Designing a minibinder against an Aeromonas simiae Dabb family protein

How can a small helical protein cover exposed leucines while accommodating the charged and polar groups between them? That is the problem posed by this largely helical site on a Dabb family protein from Aeromonas simiae. Every structure and outcome described here is computed, and none comes from measurement.

Target sequence: MIRQILLIEFAPATQSAEVAALRSAFLALPRQVPGVLSVECGIGDRPQEQGFSHSVLLTFADEAARLRCLNHPDRLALEAQLSRCTSRLAVFDYTLYPDDRVGTEQGG

Starting minibinder, 65 residues: MSSEEERRRELEEMFADVVYRIGELAERLEEMEKSGGFNPKERASILILLKMQISRAGRILEALQ

In silico complex, binder last:
């Protein structure tokens, strides 16, 4: 599996409707692009202190899925929208191996 | 015909699309400077998009090796 993290600082004049539209566009990607397994959107607890206020975490099945997503018209359109209201953007991709993860499952 | 040949062709098409988008973004930067209007927000937006496309081009080239 491949993960992509976006950390977003929105420009001060960005409207809440613009943020909501971007959130909806990111959350729609798993239905639009085969192999996008999940998308998670987060709001930072202390955005003023860290400079980044929002996060997006995407999970792709494999490299082909990531490339398909990155070149998909819906992804390109949302990137254009994001670029117009972002003052700072950090992007970090990594492969998630089984040994890089520990989980504790407690049955209900 | 092999599925490897088909996949290579798809990667080459993606690469061509990325190169085309980089060219369009470069033209937007040139046109903005030519028109004499300094717009730091639009310039920053185009630079963000260029960085993303350049990174994407690199990923496609790696997949073609």
């Amino acid at each position: 599996m491949i993960r992509q993290i976006l950390l977003i600082e929105f420009a001060p004049a960005t409207q809440s409707a613009e943020v909501a539209a971007l959130r909806s566009a990111f959350l729609a990607l798993p239905r639009q692009v085969p192999g996008v397994l999940s998308v998670e959107c987060g709001i930072g607890d202390r955005p003023q202190e860290q400079g980044f206020s929002h996060s997006v975490l995407l999970t792709f099945a494999d490299e082909a899925a990531r490339l398909r997503c990155l070149n998909h018209p819906d992804r390109l359109a949302l990137e254009a929208q994001l670029s117009r209201c972002t003052s700072r953007l950090a992007v970090f991709d990594y492969t998630l191996y089984p040994d890089d993860r520990v989980g504790t499952e407690q049955g209900g | 015909m092999s599925s490897e040949e088909e996949r290579r062709r798809e990667l080459e098409e993606m690469f061509a699309d990325v190169v085309y988008r980089i060219g369009e973004l470069a033209e937007r930067l040139e046109e903005m400077e030519k028109s004499g209007g300094f717009n730091p927000k639009e310039r920053a937006s185009i630079l963000i998009l260029l960085k993303m496309q350049i990174s994407r081009a690199g990923r496609i080239l790696e997949a073609l090796q």

The binder initially meets the target through M14 and R21 on helix 1 and S45, I48, L49, M52, R56 and R59 on helix 2. Each trial mutates the template, the best design so far, and its mutations carry forward only if they improve on it. Target residues are always labelled as such; all others belong to the binder.

Problem 1. What does A44H/K51R, on helix 2, do?

Solution. Predicted affinity increases, and this becomes the template. A44 has no lasting contact, whereas histidine hydrogen-bonds to the backbone of target T86 and S87. Position 51 has no steady partner either way. The histidine's reach is the likelier cause, though neither mutation is tested alone.

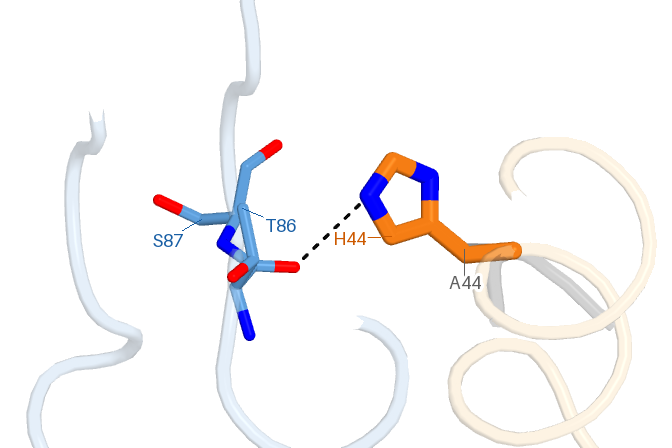
A44H beside target T86 and S87, with the old side chain gray, the new one orange and target residues blue. Here and below, any dashes link polar atoms that lie close in one sampled model; only those that persist from model to model count as bonds in the text.

Problem 2. How does D17T/A63R, one mutation on each helix, fare?

Solution. It scores below the template. A63 only grazes target E63 and L67, while arginine forms a salt bridge with that glutamate. Neither residue at position 17 holds a contact, so the interface leaves the decline unexplained.

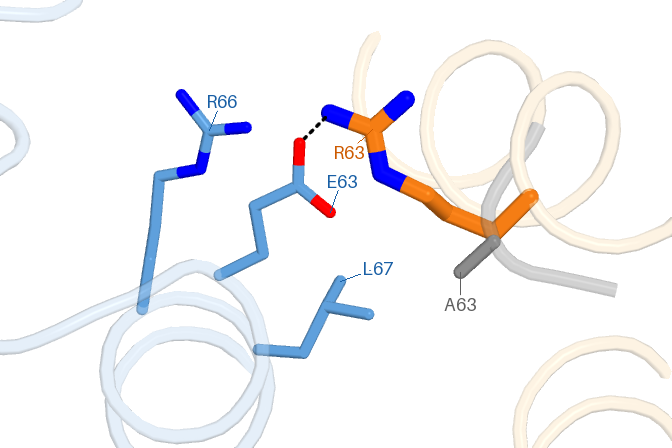
A63R with target E63, R66 and L67.

Problem 3. What follows from M14I, on helix 1?

Solution. Predicted affinity decreases sharply. Methionine lies against target L67 and N71, but isoleucine keeps only the asparagine. A shorter, branched side chain probably spans this surface less well.

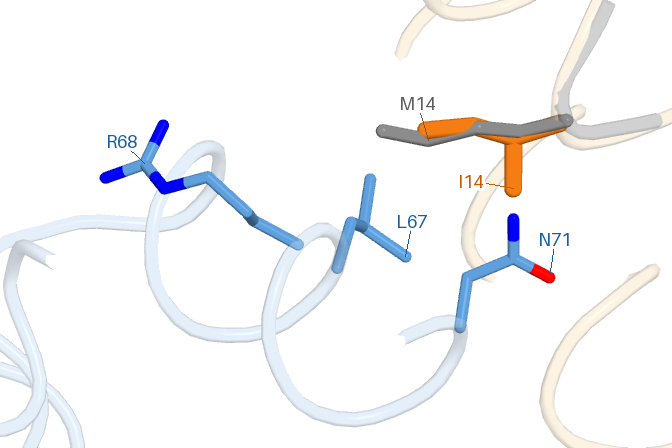
M14I with target L67, R68 and N71.

Problem 4. What is the effect of M14R/R56L?

Solution. The pair is strongly disfavored by the calculation. In the template, M14 rests on target L67 and N71, and R56 bonds to target E79 and the backbone of target L70. The variant cannot be placed reliably, so its contacts are unknown and neither mutation can be singled out.

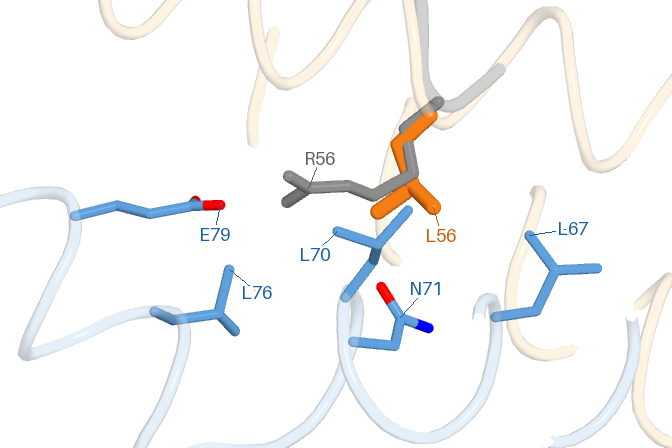
R56L, overlaid on the template's pose, with target L67, L70, N71, L76 and E79.

Problem 5. How does L11Q, on helix 1, compare with the template?

Solution. It scores far below. Both side chains merely brush target L67, and H44 even gains packing against target S87, so the contacts do not explain the loss. Leucine may help stabilize the binder's own fold.

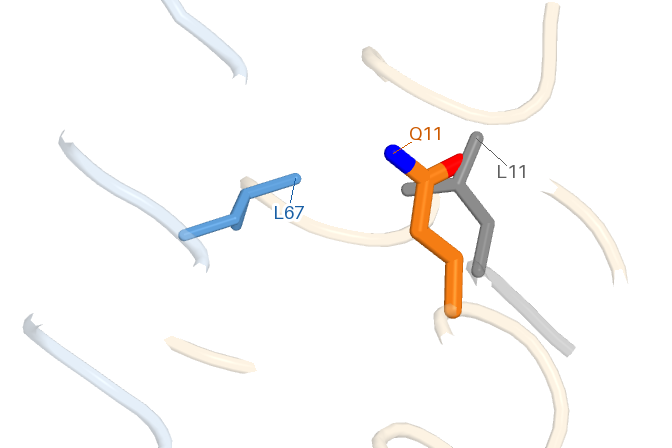
L11Q with target L67.

Problem 6. What happens with V18I/M52K?

Solution. It is expected to reduce affinity greatly, and no dependable complex emerges. V18 skims target N71, while M52 lies against target E79 and L89. Lysine might pair with the glutamate but would also bring charge near the leucine, a possible cost that cannot be separated from that of V18I.

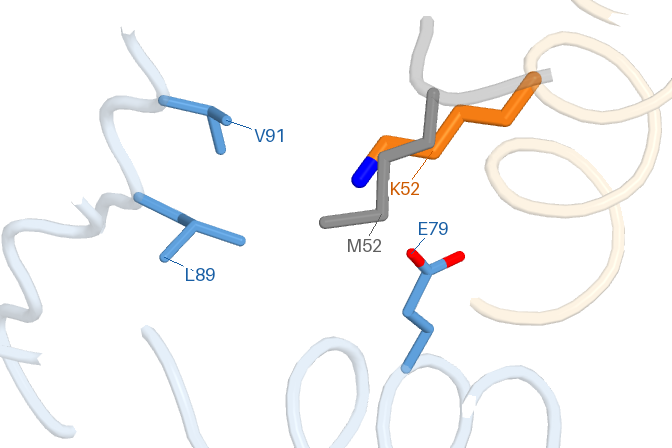
M52K with target E79, L89 and V91.

Problem 7. What does L49S, on helix 2, do?

Solution. It is predicted to be highly deleterious. Leucine sits against target E79 and S83, and with serine the binder has no well-defined placement. Nonpolar bulk seems to matter here, perhaps because even polar partners offer carbon atoms to pack against.

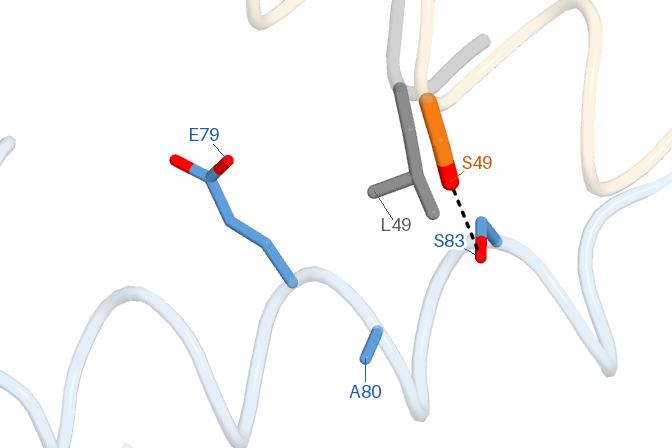
L49S with target E79, A80 and S83.

Problem 8. How does L49N/R56L fare?

Solution. Predicted affinity decreases steeply, and the binding arrangement becomes uncertain. Both original residues contact target E79. Since a polar replacement for L49 is damaging by itself in trial 7, asparagine could account for the result, leaving the effect of R56L unresolved.

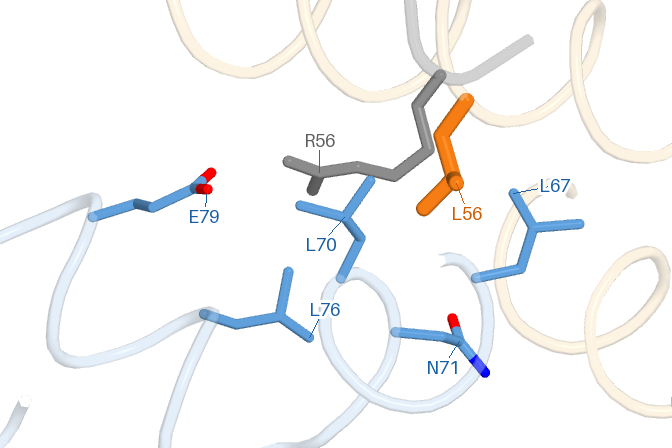
R56L with target L67, L70, N71, L76 and E79.

Problem 9. What comes of S45R/R59F, both on helix 2?

Solution. The variant scores far below the template. R45 touches target S83 and R84 but lacks serine's hydrogen bond to the former. F59 gives up a salt bridge with target D93 and adds packing against target L67 and L70. Although H44 and R51 gain contacts, M14 loses target L67, L49 loses target E79, and R21 loses its hydrogen bond to target N71. Together the mutations appear to shift the whole interface.

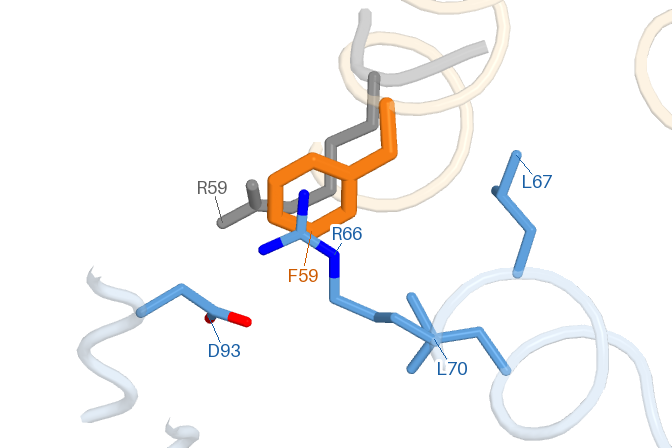
R59F with target R66, L67, L70 and D93.

Problem 10. What is predicted for M14P/K41L?

Solution. The calculation strongly disfavors it and finds no trustworthy pose. K41, on helix 2, hardly reaches target R84, whereas M14 covers target L67 and N71. Proline lacks a backbone amide hydrogen and may distort helix 1, though K41L could also contribute.

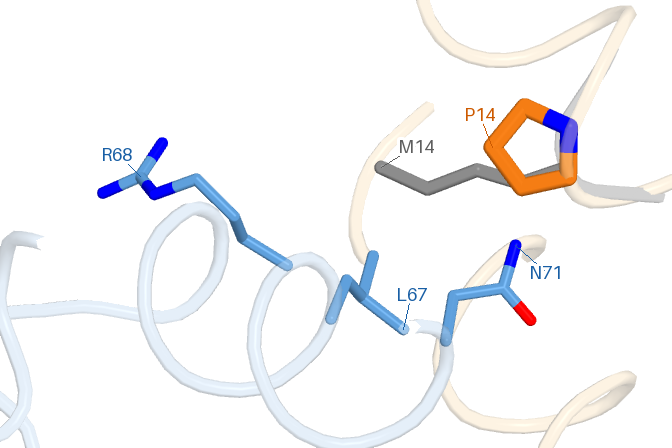
M14P, overlaid on the template's pose, with target L67, R68 and N71.

Problem 11. How does M14L/S45A compare?

Solution. It is expected to reduce affinity. Leucine keeps target N71 but loses target L67, as isoleucine does in trial 3. Alanine still touches target S83 but has no hydroxyl to bond with it. Either loss could matter.

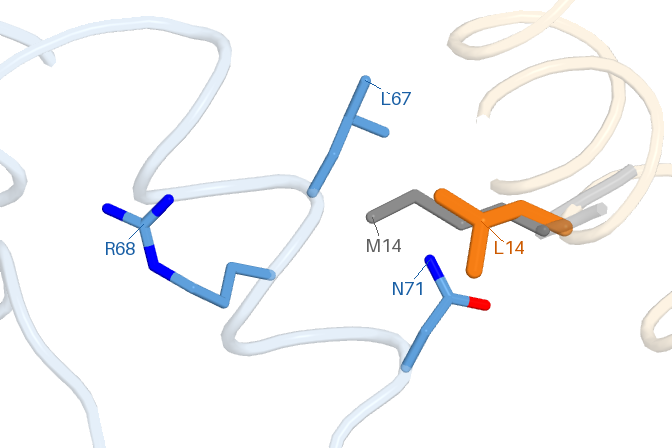
M14L with target L67, R68 and N71.

Problem 12. What does L11S/D17Y, on helix 1, do?

Solution. It is predicted to be very deleterious, with no reliable placement on the target. L11 only grazes target L67 and D17 has no stable partner, so contacts explain little. As in trial 5, a polar residue at position 11 may unsettle the binder itself, but the tyrosine's share is unknown.

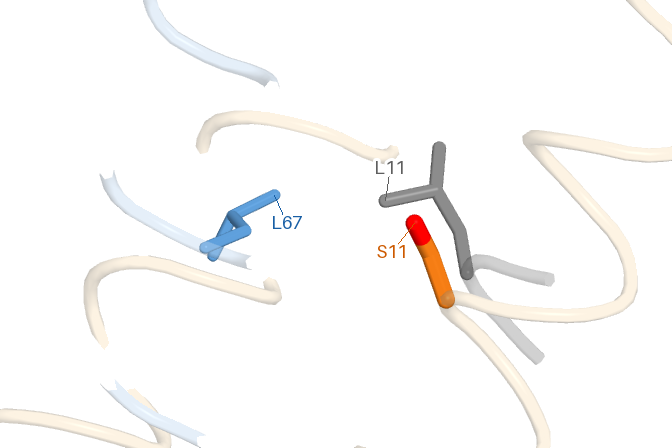
L11S with target L67.

Problem 13. What is the effect of I48M/R56L?

Solution. Predicted affinity increases greatly, giving a new template. M48 retains isoleucine's contacts with target S83 and T86 and also reaches target L89. L56 stays against target L70, giving up arginine's backbone hydrogen bond and its salt bridge with target E79, but removing a positive charge near target R75. Elsewhere, M14 gains target R68 and D17 hydrogen-bonds to target N71.

Better nonpolar packing and less repulsion plausibly outweigh the lost bonds, although neither mutation is isolated. R56L also appears in trials 4 and 8, which shows why a losing pair does not rule out both its members.

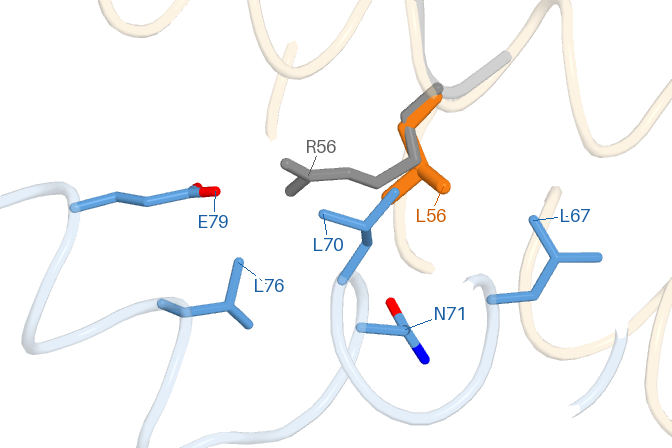
R56L with target L67, L70, N71, L76 and E79.

Problem 14. How does R21H/K41A fare?

Solution. It scores far below the template. Histidine stays against target L76 but loses arginine's hydrogen bond to target N71, and alanine drops a faint contact with target R84. M52 gains packing against target L89. The missing hydrogen bond is a plausible, unproven cause.

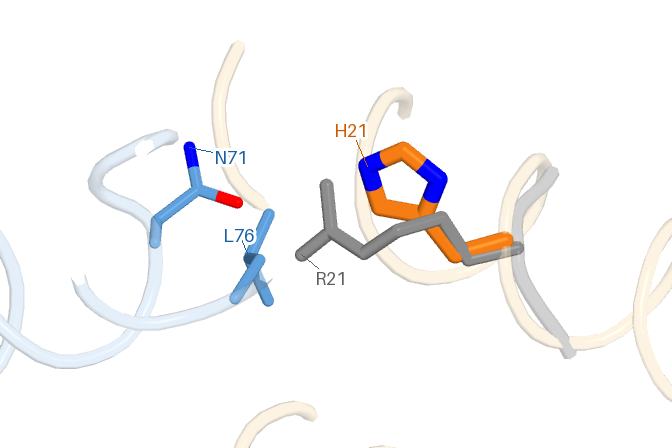
R21H with target N71 and L76.

Problem 15. What does M14I do in the present template?

Solution. Predicted affinity decreases. This time isoleucine holds target L67 and N71 but loses target R68. New contacts, from E10 to target R68 and from I60 to target L67, do not compensate. Methionine's flexible reach again seems the better fit.

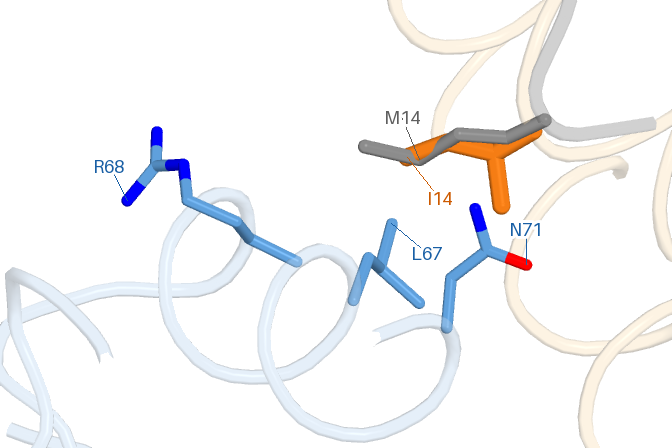
M14I with target L67, R68 and N71.

Problem 16. What follows from K41V/I60R, on helix 2?

Solution. The pair is heavily disfavored by the calculation, which settles on no clear pose. K41 and I60 only brush target R84 and L67, respectively. Charge near that leucine, or disturbed packing within the binder, might be responsible.

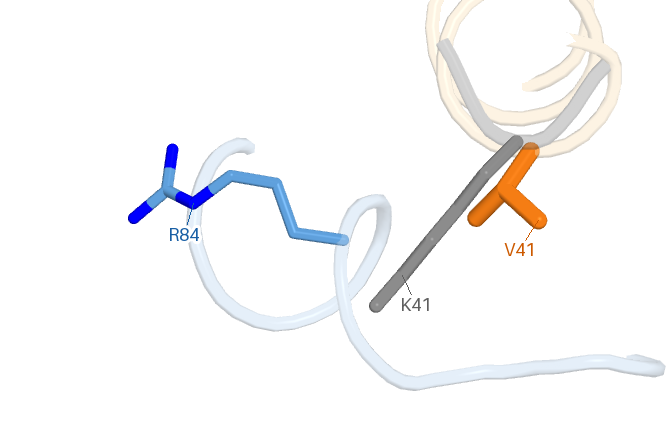
K41V, overlaid on the template's pose, with target R84.

Problem 17. What happens with R59D?

Solution. It is expected to enhance affinity and joins the template. Arginine forms a salt bridge with target D93 but lies beside the positive target R66. Aspartate pairs with target R66 instead, apparently a better bargain despite the nearby negative charge of target E63. The E10 and I60 contacts seen in trial 15 also return.

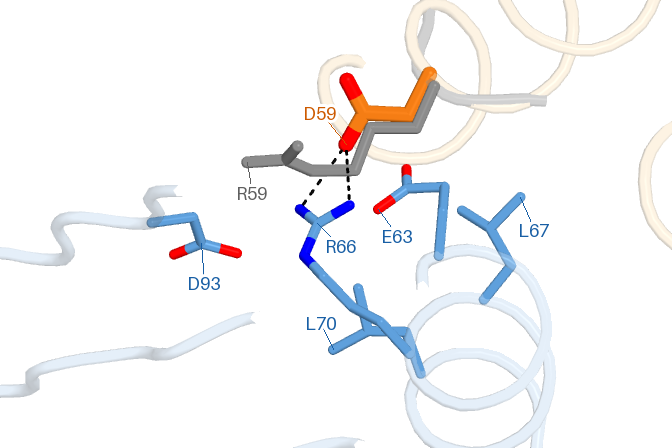
R59D with target E63, R66, L67, L70 and D93.

Problem 18. How does M52L compare?

Solution. It is predicted to be roughly neutral, so the template keeps methionine. Both residues rest against target E79, suggesting that either nonpolar side chain can fill this space.

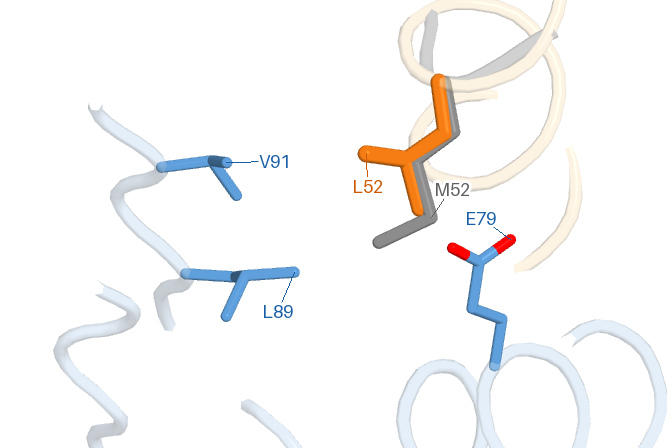
M52L with target E79, L89 and V91.

Problem 19. What does R21I/M48Y do?

Solution. It scores below the template. I21 keeps target L76 but cannot hydrogen-bond to target N71. Y48 gains a hydrogen bond to target E79 and loses target T86. M52 and L56 gain packing, but H44 loses its backbone bonds and S45 its packing against target S83. The ring may displace this end of helix 2, though R21I could equally explain the decline.

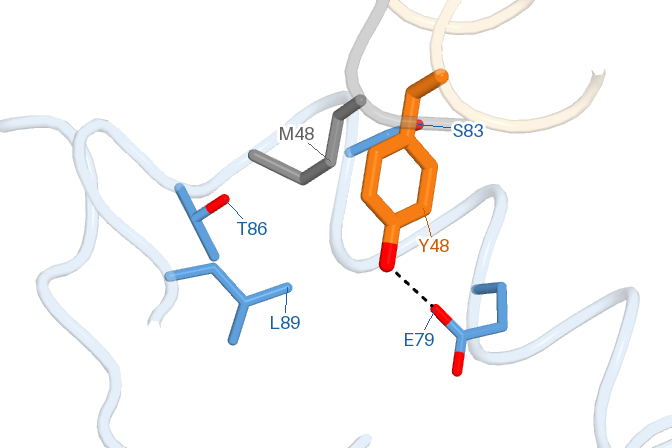
M48Y with target E79, S83, T86 and L89.

The best design overall is the template from trial 17, A44H/I48M/K51R/R56L/R59D. It scores far above the starting design, and its interface is predicted with confidence.

Final sequence: MSSEEERRRELEEMFADVVYRIGELAERLEEMEKSGGFNPKERHSILMLLRMQISLAGDILEALQ

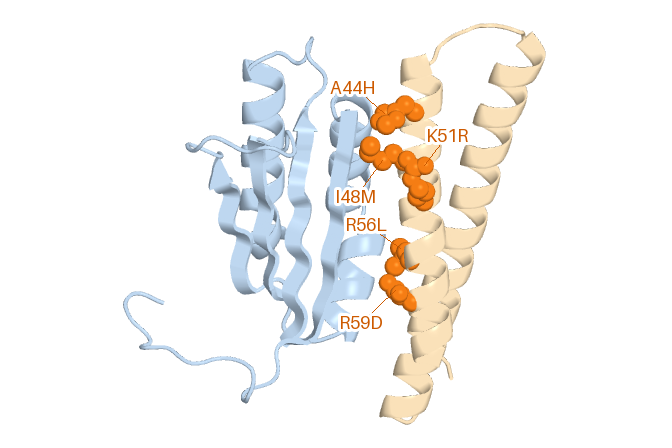
The final complex, with the target pale blue, the binder pale orange and side chains that differ from the start as orange spheres.

The predictions favor a nonpolar center on helix 2: M48 reaching target S83, T86 and L89, L49 against target E79 and S83, methionine or leucine at position 52, and L56 on target L70. On helix 1, they favor flexible M14 across target L67 and N71.

Around this center, they favor matched polar groups: H44 bonding to the backbone of target T86 and S87, S45 to target S83, D17 and R21 to target N71, and acidic E10 and D59 facing target R68 and R66, respectively. Single mutations support the choices at positions 11, 14, 49, 52 and 59; the rest depend on paired mutations or modelled contacts.

The predictions argue against polar replacements for L11 or L49 and branched side chains at position 14. More tentatively, they discourage removing the hydrogen bond of R21, placing positive charge at positions 52 or 60, and adding bulky residues that gain local contacts at the expense of others.